# A minibinder for a TrmB family transcriptional regulator

The target was a TrmB family transcriptional regulator from an unclassified Halorussus.

Target sequence: MVDTDNQEQAAGLLQQLGLKEYEARCFVALTRKATATAKEISEIADVPRTRVYDAIRVLEAQGLVEIQHTNPRQYRAVPSTRPPRPSVGSTNPAWTNFERP

Starting binder sequence: SPLDEIKKRIKKIFKKLIEFILPETPEEEKEEIEKRIDEAIDAAEDPADLSEVIKKYIPYLFSKLRKQQEQ

Predicted complex (target, then binder):
């Protein structure tokens, strides 16, 4: 059901919540494919592969994505029944950027 | 208060997100989902609490979309 237009709308709303463009596009891609390699994410999200790694790192730090330790490495969106954990010593204020001074 | 303004903004964003992601979901079910999210937002005491609400409910909405696409 989610088509290109709905995918862009969802990514835009995620950006309003504090994700950067590539982060939002990568996350939406992972909701379309349960687990994916960085190459697959790059293809689905239309994000350069070198930028996918940085976007995924942010999403993982926010607890939205987890790593599957396979070869090659795969990623998946964290299910709603497993609350994200803040990483100790890792800070990424993406979700707090929605505050307007 | 700044927190209250942020809460209102996040509620509007989630309402739009539900409409765009779950257009085929019955209106009564969308209202129930929206109510649960609104209550979680209202319970937040600081911006960190709001971040946790967002982290919980964004995957929830997309998980629900995936299940609907399987039916």
């Amino acid at each position: 059901m989610v088509d290109t237009d709905n995918q862009e709308q969802a990514a835009g709303l995620l950006q309003q919540l504090g994700l950067k463009e590539y982060e939002a596009r990568c996350f939406v891609a992972l909701t379309r494919k349960a687990t994916a390699t960085a190459k697959e994410i790059s293809e689905i999200a239309d994000v350069p592969r070198t930028r996918v790694y940085d976007a995924i790192r942010v999403l993982e730090a926010q607890g939205l994505v987890e790593i599957q330790h396979t070869n090659p490495r795969q990623y998946r969106a964290v299910p709603s029944t497993r609350p994200p954990r803040p990483s100790v010593g890792s800070t990424n204020p993406a979700w707090t950027n929605f505050e307007r001074p | 208060s700044p927190l209250d303004e942020i809460k209102k903004r996040i509620k509007k964003i989630f309402k739009k997100l539900i409409e765009f992601i779950l257009p085929e979901t019955p209106e009564e079910e969308k209202e129930e989902i929206e109510k649960r999210i609104d209550e979680a937002i209202d319970a937040a005491e600081d911006p960190a609490d709001l971040s946790e609400v967002i982290k919980k409910y964004i995957p929830y909405l997309f998980s629900k979309l995936r299940k609907q696409q399987e039916q």

Every structure and binding outcome described here came from computer prediction, and none was measured.

## The binder's first and third helices

Given F20V, in its first helix, the binder was predicted to bind better. The starting design could not be placed on the target with confidence, whereas V20 settled against target N6 and Q9. The smaller side chain perhaps fitted where an aromatic ring could not. This mutant became the current lead.

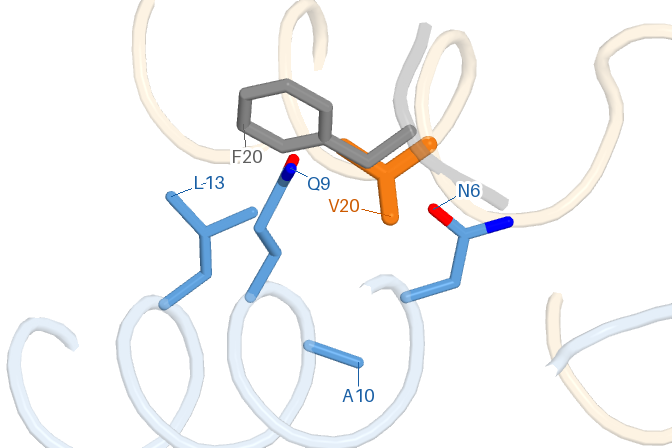
F20V near target N6, Q9, A10 and L13, with the old side chain gray, the new one orange and target residues blue. Only one of the repeated predictions is pictured each time, with dashes for its possible hydrogen bonds; the discussion ignores those that don't recur across predictions.

Grafting I58F onto the current lead greatly loosened its predicted grip. In the third helix, I58 had rested on target L14, L17 and W95, but with phenylalanine the binder's placement became uncertain. Both side chains are hydrophobic, so the trouble was probably the ring's size and shape.

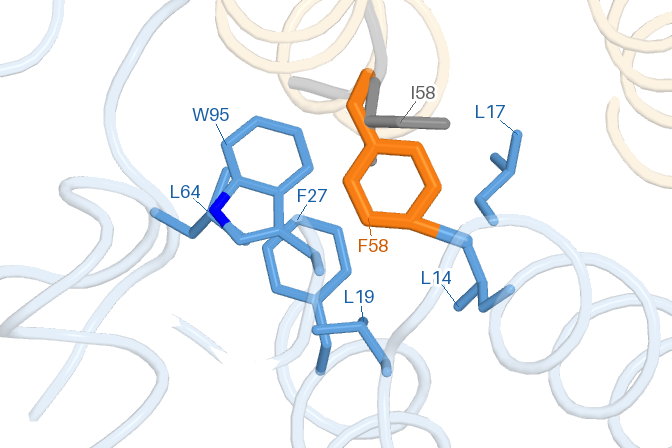
I58F with target L14, L17, F27 and W95.

The L17I mutant was a weaker predicted binder than the current lead. The binder's L17, in the first helix, had lain against target A10 and L13, and isoleucine left no reliable arrangement. It branches closer to the backbone than leucine, which may have spoiled the fit or the helix.

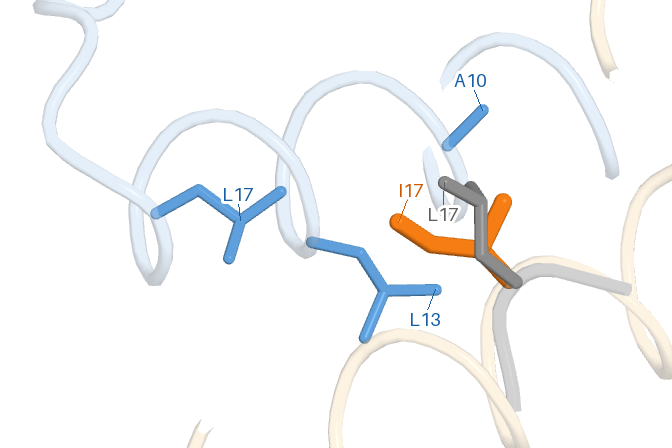
Binder replacement L17I with target A10, L13 and L17.

## The start of the third helix

With A48S, the binder was expected to bind about as well as before. Neither alanine nor serine kept in steady contact with the target, so the added hydroxyl presumably had little to act on. The replacement was not kept.

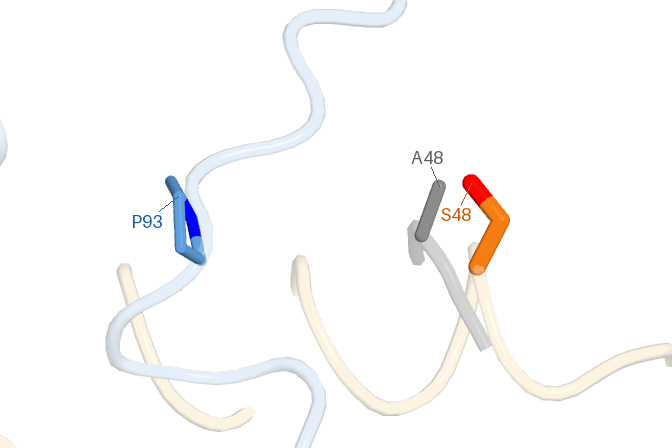
A48S near target P93.

Adding P47W to the current lead weakened its modelled hold. P47 had sat against target E99, and the tryptophan mutant had no dependable position on the target. Proline often suits the start of a helix, so either its loss or the added bulk could have been responsible.

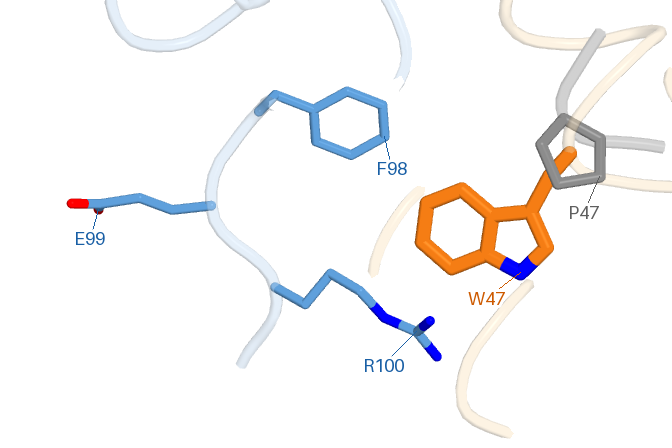
P47W with target F98, E99 and R100.

The S51L mutant was also computed to be a weaker binder. S51 had only grazed target W95 and F98. Leucine might seem a natural partner for those rings, yet the complex could no longer be modelled with confidence, and the contacts did not say why.

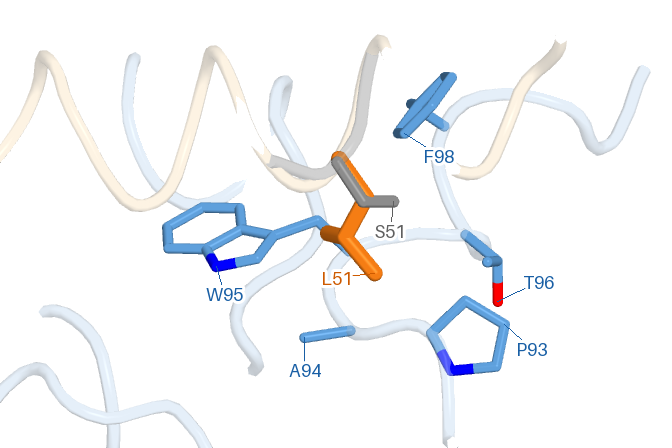
S51L near target W95 and F98, with the mutant laid onto the earlier design's pose.

## Binder positions 13 and 51

Given I13T, in the first helix, the binder was expected to bind much as the current lead did. Threonine kept isoleucine's contacts with target L13, Q16 and L17 and added a hydrogen bond to Q16. Elsewhere, binder V20 reached target L13 and binder Q69 reached target M1, while binder I6 and I10 left target F98 and binder P47 left target E99. Gains and losses may have cancelled, and isoleucine stayed.

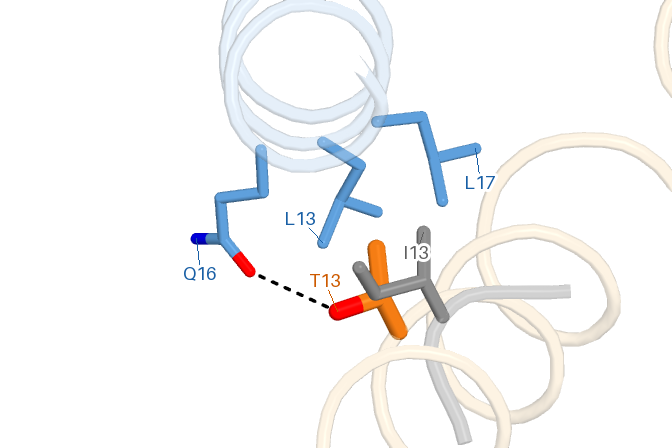
I13T with target L13, Q16 and L17.

Grafting on S51E left the predicted grip essentially unchanged. Glutamate leaned on target W95, which serine had only brushed, and binder S63 gained a hydrogen bond to target S80. However, binder I10 and L50 lost target F98, and binder I54 lost target L17. Since glutamate was tolerated, size alone seemed not to explain the leucine result. Serine was retained.

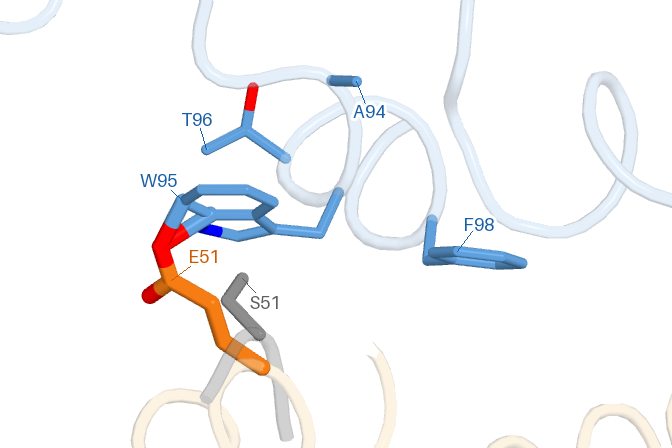
S51E with target A94, W95, T96 and F98.

## The target's loops at L64 and V78

The P59I mutant, set against the current lead, was a far stronger predicted binder. P59, in the third helix, had touched target L64 and S80, and isoleucine kept these and added V78. Binder V20 also gained target L13 and binder S63 gained target S80, although binder P47 lost target E99. Isoleucine plausibly filled a hydrophobic patch more fully, and removing proline may have eased the helix too. The current lead now carried F20V and P59I.

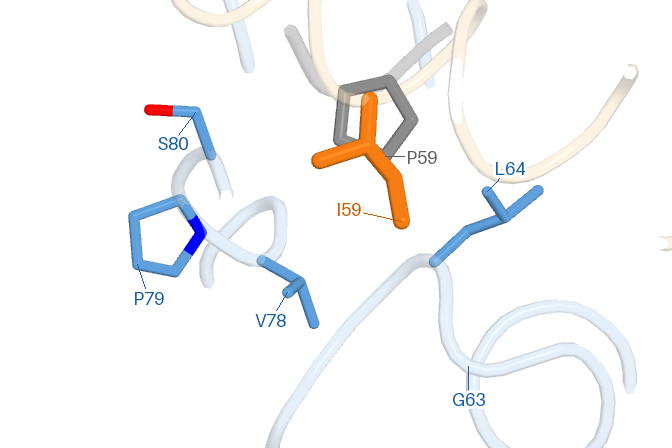
P59I with target G63, L64, V78, P79 and S80.

With I59S at that same position, the binder was predicted to bind far worse. Serine gave up the packing against target L64, V78 and S80 for a hydrogen bond to the backbone of V78, while binder P47 returned to target E99. This suggested that merely being rid of proline was not enough, and that the site favored nonpolar bulk.

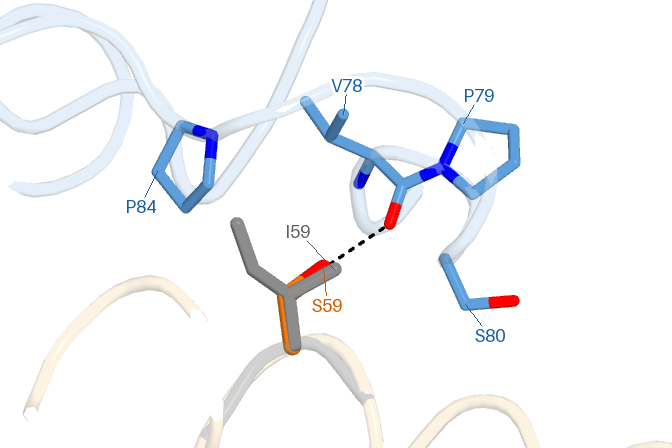
I59S with target V78, P79, S80 and P84, with the old binder laid onto the new pose.

## The binder's loop and far end

Introducing P23K loosened the current lead's computed grip. P23, in the loop after the first helix, had made no lasting contact with the target, whereas lysine formed a hydrogen bond to target N6. The contacts did not explain the decline, though proline may have been stiffening the loop.

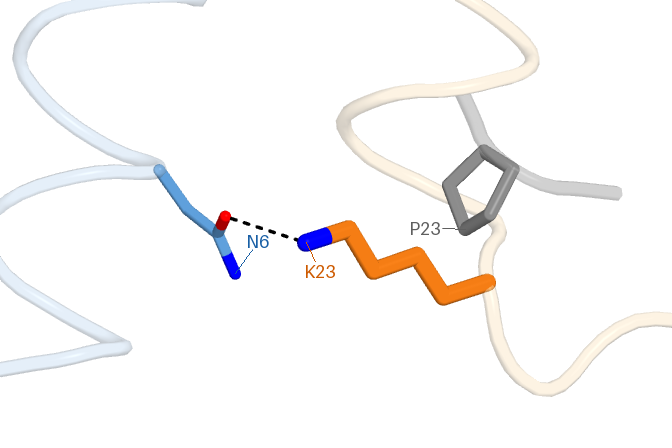
P23K with target N6.

The Q69M mutant was a roughly equivalent predicted binder. At the end of the third helix, glutamine had skimmed target T31, and methionine skimmed target V2, T31 and R32. Such glancing contacts probably contributed little either way, and glutamine remained.

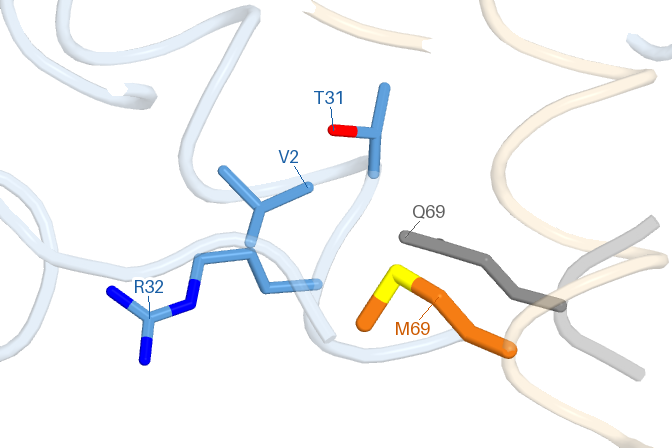
Q69M with target V2, T31 and R32.

## Around target L17 and T31

Given I10M, the binder was expected to bind about as it had. This first-helix position rested on target L17 with either isoleucine or the more flexible methionine, which apparently did the same job. The current lead stood.

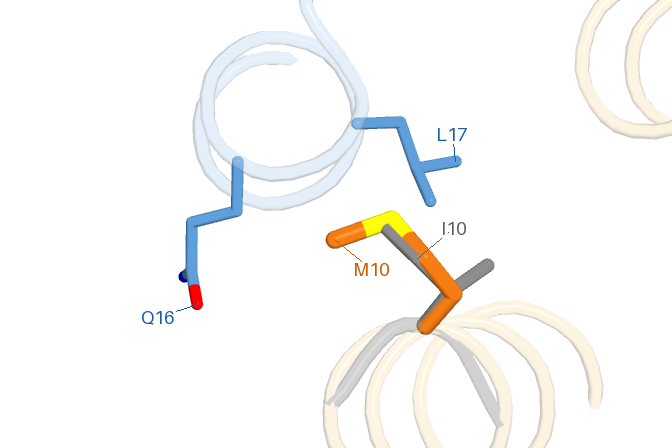
I10M with target Q16 and L17, with the old binder laid onto the new pose.

Grafting on I10Y likewise left the modelled grip about the same. Tyrosine met target L17 just as isoleucine had. Branched, flexible and aromatic side chains had all served here, suggesting a roomy position that offered no reward for extra bulk. Isoleucine was kept.

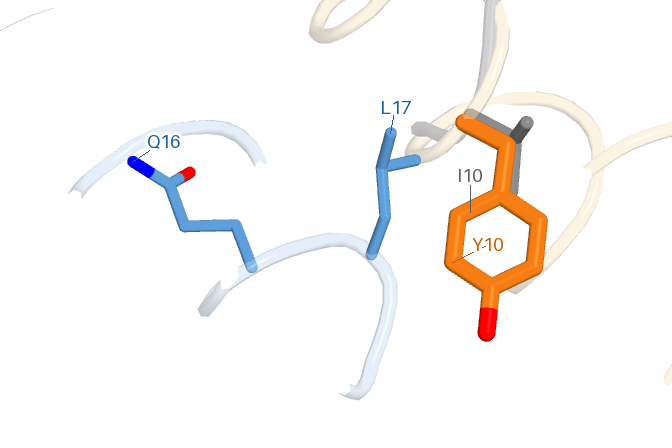
I10Y with target Q16 and L17.

The R66H mutant was a far weaker predicted binder than the current lead. R66, late in the third helix, had only lightly touched target T31 and P79, while histidine sat against target A34 instead. Those contacts did not account for so large a drop. Arginine's reach or positive charge may have mattered.

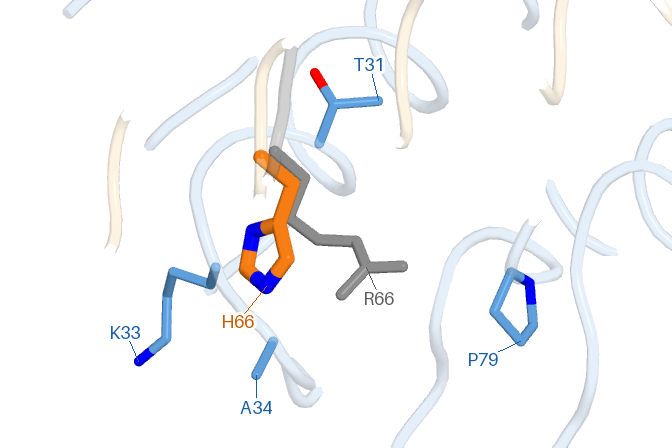
R66H with target T31, K33, A34 and P79.

With I54Y, in the third helix, the binder was predicted to bind worse. Tyrosine still contacted target L17, as isoleucine had, but the binder shifted on the target and its V20 lost target A10. The larger ring may have levered the binder out of position.

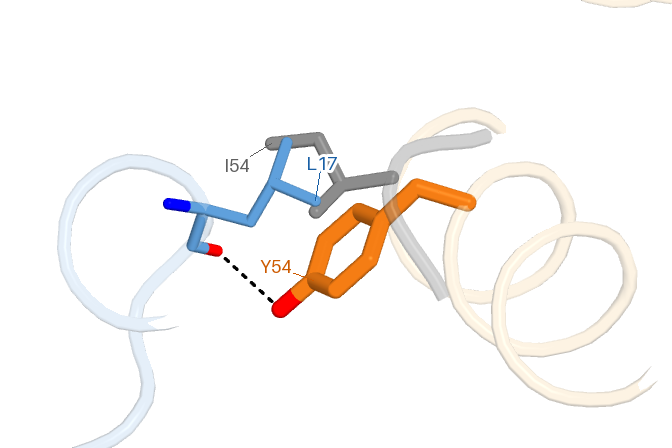
I54Y with target L17.

## The interface as a whole

The best design carried F20V and P59I. It was predicted to bind far better than the starting design, and its interface was modelled with confidence.

Final binder sequence: SPLDEIKKRIKKIFKKLIEVILPETPEEEKEEIEKRIDEAIDAAEDPADLSEVIKKYIIYLFSKLRKQQEQ

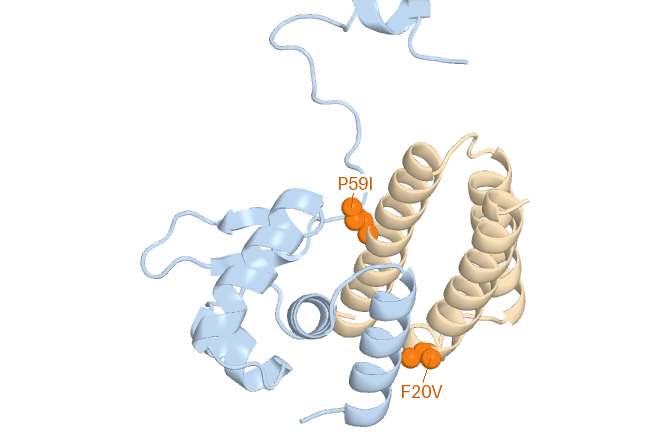
The final complex, with the target pale blue, the binder pale orange and the side chains changed by F20V and P59I as orange spheres.

The predictions favored a largely hydrophobic face built from the binder's first and third helices. In the first, I10, I13 and F14 gathered on target L17, K16 and L17 met target L13, and V20 covered target N6, Q9, A10 and L13. In the third, I54 touched target L17, I58 lay on target L14, L17 and F27, and F62 lay on target L14, F27 and T31. Binder I59 covered target L64, V78 and S80. Hydrogen bonds joined binder K55 to target Q62 and binder S63 to the backbone of target S80.

At the binder's sensitive positions, the predictions favored well-fitting aliphatic side chains: valine at 20, leucine at 17, and isoleucine at 54, 58 and 59. They also favored keeping P23, P47 and R66, despite little or no contact with the target. Positions 10, 13, 48 and 69 tolerated the replacements tried, and 51 accepted glutamate but not leucine.

They argued against aromatic rings at binder positions 20, 47, 54 and 58, and against proline or serine at 59. For this target, a new hydrogen bond was no guarantee of better predicted binding, and the gains came from nonpolar side chains that appeared to suit the space.